# Mutations in an antibody Fv directed at prefoldin subunit 1

Target, Chlamydomonas prefoldin subunit 1: MADKEEERVLQEFSELQEKVMVQSEVMNRIMQQERMIGVHKQRAVLTKTELSAMPDSATMYKSIGKAYFASPKADILKNLDDTVSQYESDSKKLKDQREAIDQKMKDTEAQIRELLAQSPTLVRRLGAVRIQ

Starting Fv (each chain numbered sequentially): VH: EVQLVESGGGLVQPGGSLRLSCAASGFTISDSAIHWVRQAPGKGLEWVAVIETSMRLIAYADSVKGRFTISADTSKNTAYLQMNSLRAEDTAVYYCARSRSPFSVENEYWGQGTLVTVSS VL: DIQMTQSPSSLSASVGDRVTITCRASQDIYKQVAWYQQKPGKAPKLLIYSAKRLQSGVPSRFSGSGSGTDFTLTISSLQPEDFATYYCQQSLLFLYTFGQGTKVEIK

Computed backbone of the complex, before any changes:
Amino acid sequence: MADKEEERVLQEFSELQEKVMVQSEVMNRIMQQERMIGVHKQRAVLTKTELSAMPDSATMYKSIGKAYFASPKADILKNLDDTVSQYESDSKKLKDQREAIDQKMKDTEAQIRELLAQSPTLVRRLGAVRIQ
Amino acid sequence: EVQLVESGGGLVQPGGSLRLSCAASGFTISDSAIHWVRQAPGKGLEWVAVIETSMRLIAYADSVKGRFTISADTSKNTAYLQMNSLRAEDTAVYYCARSRSPFSVENEYWGQGTLVTVSS
Amino acid sequence: DIQMTQSPSSLSASVGDRVTITCRASQDIYKQVAWYQQKPGKAPKLLIYSAKRLQSGVPSRFSGSGSGTDFTLTISSLQPEDFATYYCQQSLLFLYTFGQGTKVEIK
């Protein structure tokens, strides 16, 4: 009788553990995407700064596929501005997603804490001790 | 990004004591379970102890109960393993390891290890 | 206390071989098993968690299966960098025993 109740608690605990691990993987992917967006944005900002310092008479080229085409400095700088703005938008979206998944993880961990609080004898049986 | 660095290993005589440190960076140890795992030369992995601070829980392998004490100082983001009454069979590389959730044991990040040698 | 029995203790294989390692728990541990790879002088590396889930950055030739008491790690086509020792570990509540290890050697 007690063994069946204990097995139900352990099965639920194992399912919640898996859920947290999946949520952790999602968090890791979002954080990796944030880092990559940061690198791309910094590169675009540095490129814009360098091109802005060049003379307006300098010939600048735009890559389209495998080809290079002459392009006005103003058009290239505008494209870089648009690119930086897009990275800023993407970064904010990722930050919002990271905050949402962090909350889901905290909720799942709270469910685990409640489950373990209902089963203190099981926790002791498995070798864990409470510390003060 | 996430790093764990063990320190405090060395040569000690039987009956002696050592304290190992596991300095963490890139995460807060109070949000994780911190484990000690050891490996005797030429042997397999042996789990030693865990601390999980959010539930105030610790556990030890039977082989070290009463001799080893795991602890954490969250202000220094560091876990410790106090090893007393050391025996020759405690000779091993000691790793600290971390799981992302305090309720999971799957150790995603490991330190490089610190060698403890117990000999006369 | 949950015992993990790994089989075989060692094996010899050639590059390209399919390799299978098994792990048996002394009681039902649901999906709570992890698989690690360890090369000499290095810390273990997590490959598989929750029986079948591939850790980020691990090649897709690694896979895990099983539930309950019987678990399997499979390498579908062995590569030169896969010659290592492999460990299973159970993770049901604060007791985290490892299997004895399986050494995979070049034939």

All structures and binding outcomes here came from computational prediction rather than measurement.

## Trial 1

Heavy Phe103→Trp/heavy Ser104→Asp/light Ser56→Arg was evaluated. This binder was predicted to bind far more weakly than the running best, the starting design. Heavy Phe103 had rested against target Glu109, Ile112, Arg113 and Leu116, heavy Ser104 against target Met21, and light Ser56 had grazed target Glu25. The variant could not be placed reliably, but a larger ring or a charge beside methionine may have fitted poorly.

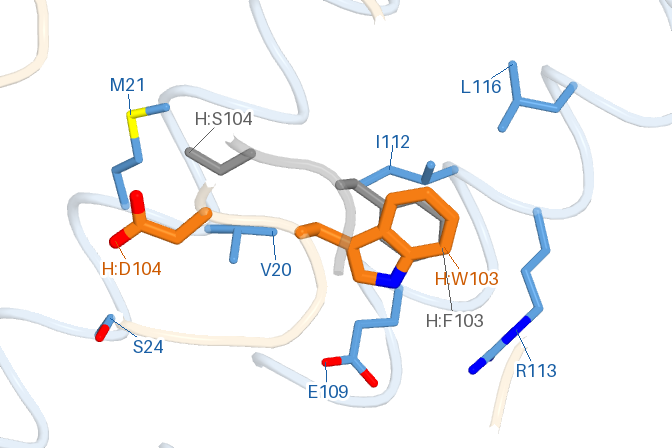
Heavy Phe103→Trp/Ser104→Asp near target Met21, Ile112 and Leu116, with old side chains gray, new ones orange and target residues blue. These views use one predicted model apiece and draw its polar contacts as dashes; the text goes by what most predictions agree on, which may be fewer bonds.

## Trial 2

The binder received heavy Arg56→Gly/light Gln55→Lys/light Leu93→Asp. The predicted outcome was a large decline. Heavy Arg56 had formed a backbone hydrogen bond with target Ile131, light Gln55 had brushed target Glu25, and light Leu93 had touched target Leu126. No dependable complex emerged. Glycine may have loosened the strand pairing, and aspartate may have suited a leucine neighbor badly.

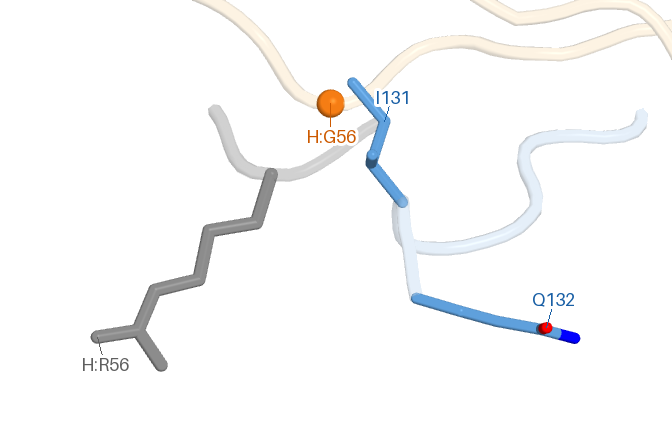
Heavy Arg56→Gly beside target Ile131 and Gln132.

## Trial 3

Heavy Leu57→Ile/heavy Ala59→Gln/heavy Phe103→Gly appeared strongly detrimental to predicted binding. Heavy Leu57 had contacted target Arg130, and heavy Ala59 had only skimmed target Gly127 and Ala128. The new arrangement was uncertain. Removing the heavy Phe103 ring from the target helix was a plausible cause, though not an isolated one.

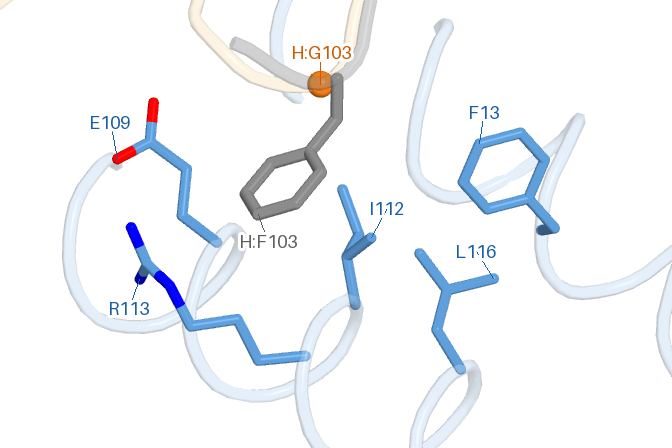
Heavy Phe103→Gly, overlaid on the earlier pose, with target Glu109, Ile112, Arg113 and Leu116.

## Trial 4

Heavy Ser54→Thr/light Arg53→Tyr/light Phe94→Leu was tested. This binder was predicted to bind about as strongly as the running best. Heavy Thr54 touched target Arg113 but lost serine's hydrogen bond. Light Tyr53 replaced a salt bridge to target Glu18 with a hydrogen bond and packing, while still touching target Val22. Light Leu94 kept target Ala128 and gained packing and a backbone hydrogen bond with target Leu126. Gains and losses may have cancelled, and the mutations were not retained.

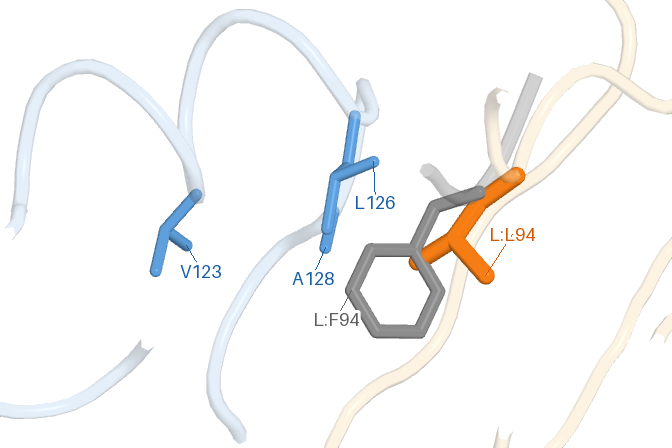
Light Phe94→Leu with target Val123, Leu126 and Ala128.

## Trial 5

The next change was heavy Leu57→Phe/light Ser50→Asp/light Leu92→Thr. Predicted binding fell sharply, and the variant's contacts could not be trusted. Light Ser50 had lain against target Glu18, so aspartate there may have been repelled. The other mutations altered residues touching target Arg130 (heavy 57) and target Leu10 (light 92), and could also have contributed.

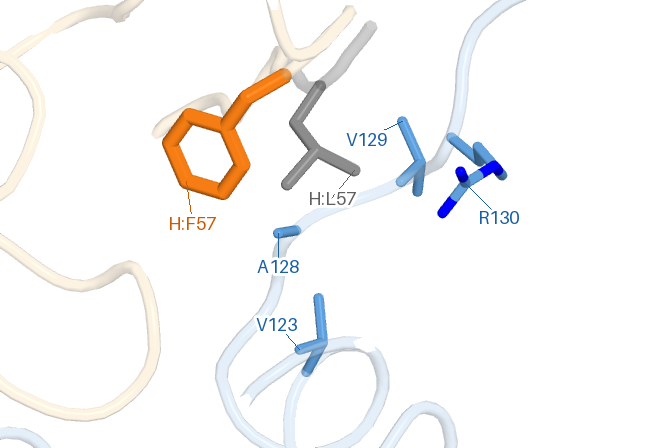
Heavy Leu57→Phe, overlaid on the earlier pose, near target Val129 and Arg130.

## Trial 6

Heavy Pro102→Glu/heavy Phe103→Lys/light Tyr30→Arg appeared highly unfavorable in the model. Heavy Pro102 had adjoined target Glu109, and light Tyr30 had covered target Leu10, Gln11 and Ser14. No binding mode was well defined. By inference, glutamate brought like charges together, while two aromatic surfaces gave way to flexible, charged side chains.

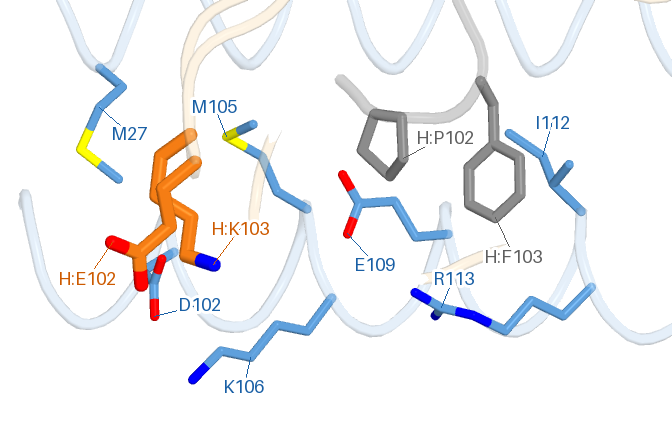
Heavy Pro102→Glu/Phe103→Lys, overlaid on the earlier pose, near target Glu109, Ile112 and Arg113.

## Trial 7

Light Lys31→Val/light Leu92→Ile/light Leu95→Phe was evaluated. This binder was expected to bind much more weakly than the running best, and its position on the target was unresolved. Valine could not reproduce the salt bridge from light Lys31 to target Glu18. Changes in shape at light 92, against target Leu10, and light 95, just reaching target Leu126 and Gly127, may also have mattered.

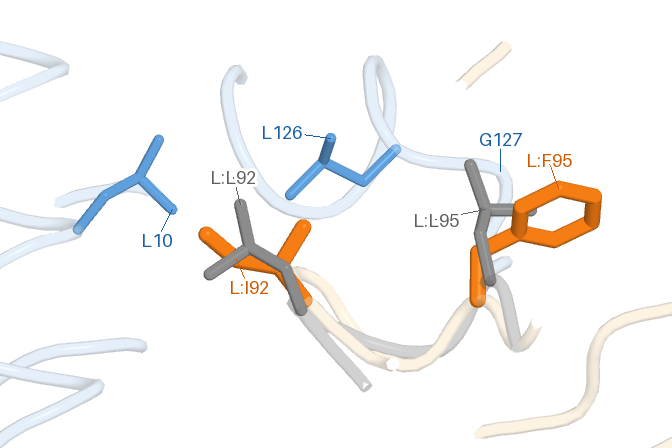
Light Leu92→Ile/Leu95→Phe, overlaid on the earlier pose, with target Leu10, Leu126 and Gly127.

## Trial 8

The binder was given heavy Ser101→Lys/light Phe94→Leu/light Leu95→Pro. The computed outcome was a steep decline, with no reliable docking. Light Leu94 had been tolerated in trial 4, which directed suspicion to the other two. Heavy Ser101 had hydrogen-bonded to target Glu109, where lysine may have been too long despite its complementary charge. Proline may have distorted CDR-L3 beside target Leu126 and Gly127.

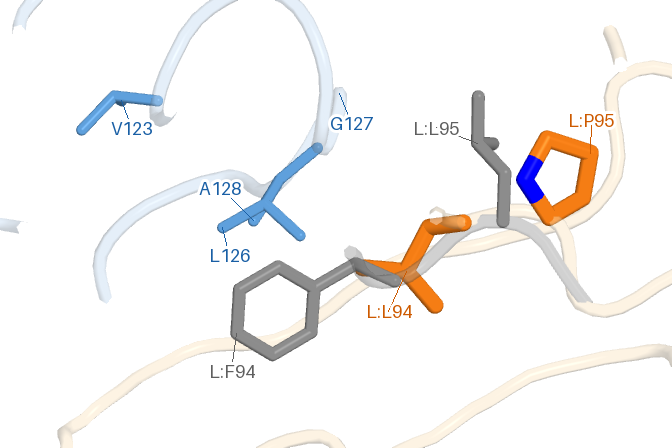
Light Phe94→Leu/Leu95→Pro near target Leu126, Gly127 and Ala128.

## Trial 9

Heavy Phe103→Asn/light Ser56→Val/light Leu93→Thr appeared very damaging to predicted binding. The model gave no credible complex. Smaller polar residues had replaced nonpolar ones against target Ile112 and Leu116 (heavy 103) and target Leu126 (light 93), whereas light Ser56 had been marginal. Tryptophan, glycine, lysine and asparagine at heavy 103 had now all accompanied large losses, suggesting a close fit for phenylalanine, although none was tested alone.

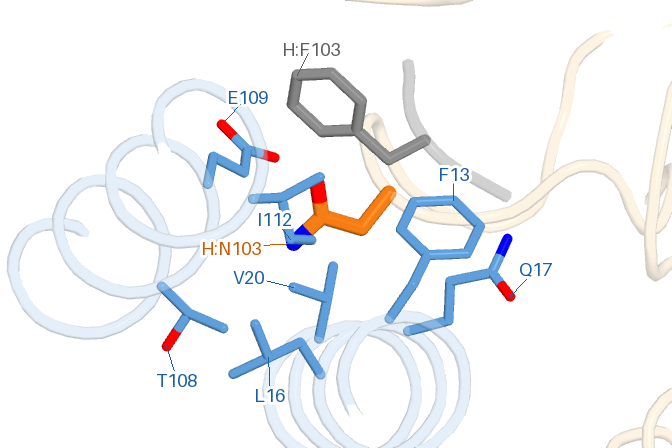
Heavy Phe103→Asn, overlaid on the earlier pose, near target Gln17, Glu109 and Ile112.

## Trial 10

Heavy Arg56→Trp/heavy Ile58→Tyr/light Tyr30→Trp was examined. Predicted binding roughly matched that of the running best, which remained the starting design. Heavy Trp56 lost the backbone hydrogen bond to target Ile131 and made only glancing contact. Heavy Tyr58 preserved the backbone bond to target Val129 and contact with target Ile131. Light Trp30 kept target Leu10 and Gln11, exchanging target Ser14 for Glu7. These sites seemed to accept large rings without net benefit.

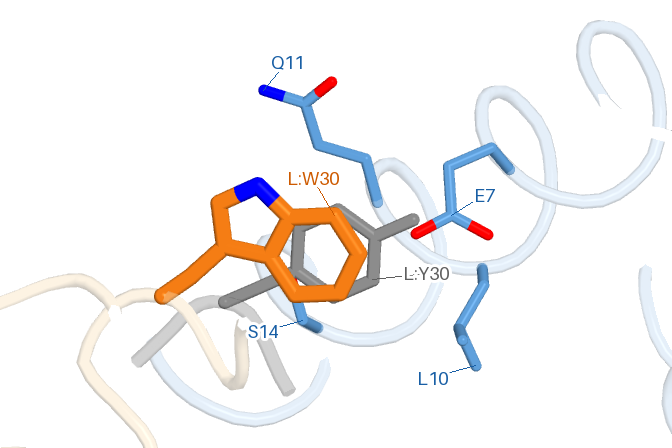
Light Tyr30→Trp with target Glu7, Leu10, Gln11 and Ser14.

## Trial 11

The binder received heavy Ser104→Val/light Lys31→Arg/light Arg53→Tyr. The predicted outcome was an improvement, and this became the running best. Heavy Val104 added target Gln17 to the existing contact with target Met21, consistent with a site favoring nonpolar bulk. Light Arg31 maintained the salt bridge to target Glu18. Light Tyr53 again traded its predecessor's salt bridge for a hydrogen bond and packing with that glutamate. Since this tyrosine had also featured in the neutral trial 4, its own contribution was unclear.

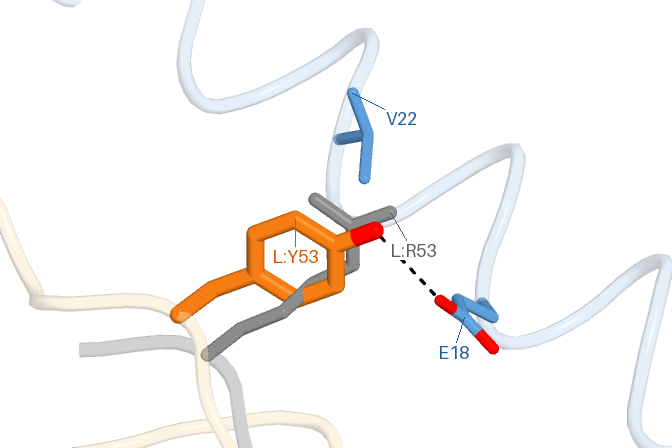
Light Arg53→Tyr with target Glu18 and Val22.

## Trial 12

Heavy Arg100→Ala/light Leu93→Gln/light Leu95→Arg appeared beneficial to predicted binding, and all three were carried forward. Heavy Arg100 had leaned on target Ser24, which alanine only grazed. Light Gln93 kept the contact with target Leu126 and added a hydrogen bond to the backbone of target Arg125. Light Arg95 stayed against target Gly127 and gained a backbone bond with target Leu126. Light Leu92 also formed a backbone hydrogen bond to target Gln17. Firmer anchoring of CDR-L3 may have explained the gain.

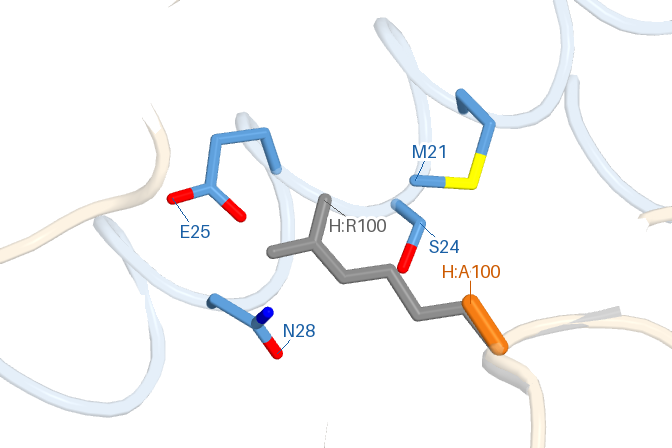
Heavy Arg100→Ala near target Met21, Ser24 and Asn28.

## Trial 13

Heavy Arg56→Met/light Gln32→Ser/light Gln93→Val was evaluated. This binder was predicted to bind more weakly than the running best and was set aside. Heavy Met56 preserved both the backbone bond and the packing with target Ile131. Light Ser32 hydrogen-bonded to target Ser14 instead of Gln17. Light Val93 still touched target Leu126 but lost the bond to target Arg125. The backbone bonds from light 92 and 95 also disappeared, suggesting that the long polar glutamines had supported a wider network.

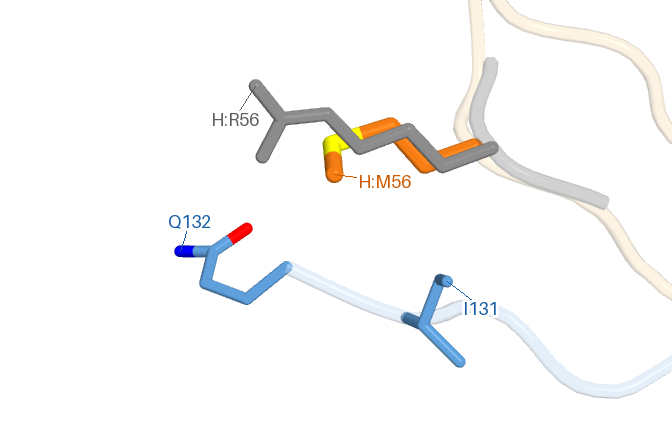
Heavy Arg56→Met beside target Ile131 and Gln132.

## Trial 14

The binder was given heavy Leu57→Ile/heavy Ser99→Thr/light Gln55→Leu. Computed binding improved, and the mutations were kept. Light Leu55 settled against target Glu25, which glutamine had only brushed. Heavy Ile57 loosened its contact with target Arg130, and heavy 99 made no consistent contact before or after. Elsewhere, heavy Met55, Ala59 and Val104 gained contacts with target Arg130, Ala128 and Val20, respectively, while heavy Ser101 lost target Val20 and light Ser56 lost a hydrogen bond to target Gln32. The benefit may have been partly indirect, as the contacts singled out no mutation.

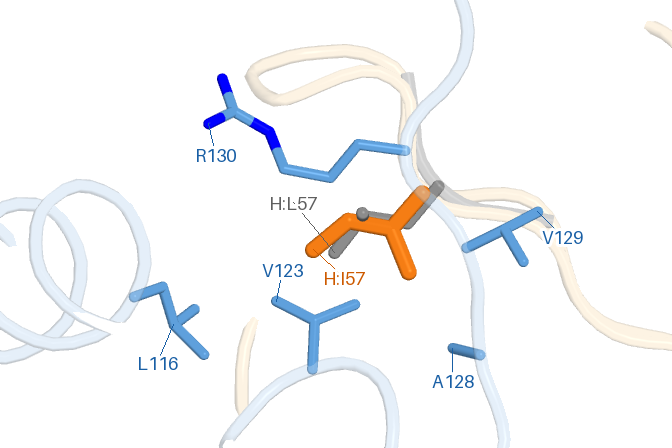
Heavy Leu57→Ile near target Leu116, Val129 and Arg130.

## Final design and target preferences

The best design combined the mutations of trials 11, 12 and 14. It had a confidently modelled interface and was predicted to bind far better than the start.

Final Fv: VH: EVQLVESGGGLVQPGGSLRLSCAASGFTISDSAIHWVRQAPGKGLEWVAVIETSMRIIAYADSVKGRFTISADTSKNTAYLQMNSLRAEDTAVYYCARTASPFVVENEYWGQGTLVTVSS VL: DIQMTQSPSSLSASVGDRVTITCRASQDIYRQVAWYQQKPGKAPKLLIYSAKYLLSGVPSRFSGSGSGTDFTLTISSLQPEDFATYYCQQSLQFRYTFGQGTKVEIK

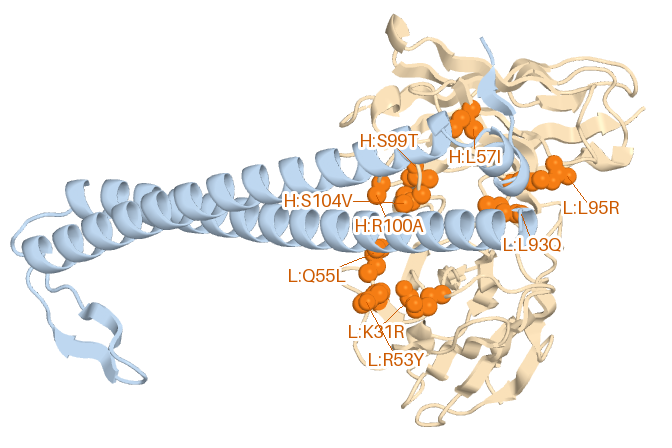
The final complex, with the target pale blue, the binder pale orange and side chains differing from the start shown as orange spheres.

Because mutations were always combined, preferences at single positions remained inferences. On the target helices, the predictions favored phenylalanine at heavy 103 against Ile112 and Leu116, small nonpolar valine at heavy 104 against Val20 and Met21, and serine at heavy 101 for Glu109. They also favored an aromatic at light 30 over target Leu10, glutamine at light 32 for target Gln17, and a positive charge at light 31 for target Glu18, with tyrosine acceptable at light 53.

Near the target's C terminus, the favored designs bonded to its backbone: heavy 56 and 58 to Ile131 and Val129, and light Gln93 and Arg95 to Arg125 and Leu126. The predictions argued against replacing heavy Phe103, placing acidic residues beside target Glu18 or Glu109, removing the charge at light 31, shortening light 32 or 93, and introducing glycine at heavy 56 or proline at light 95.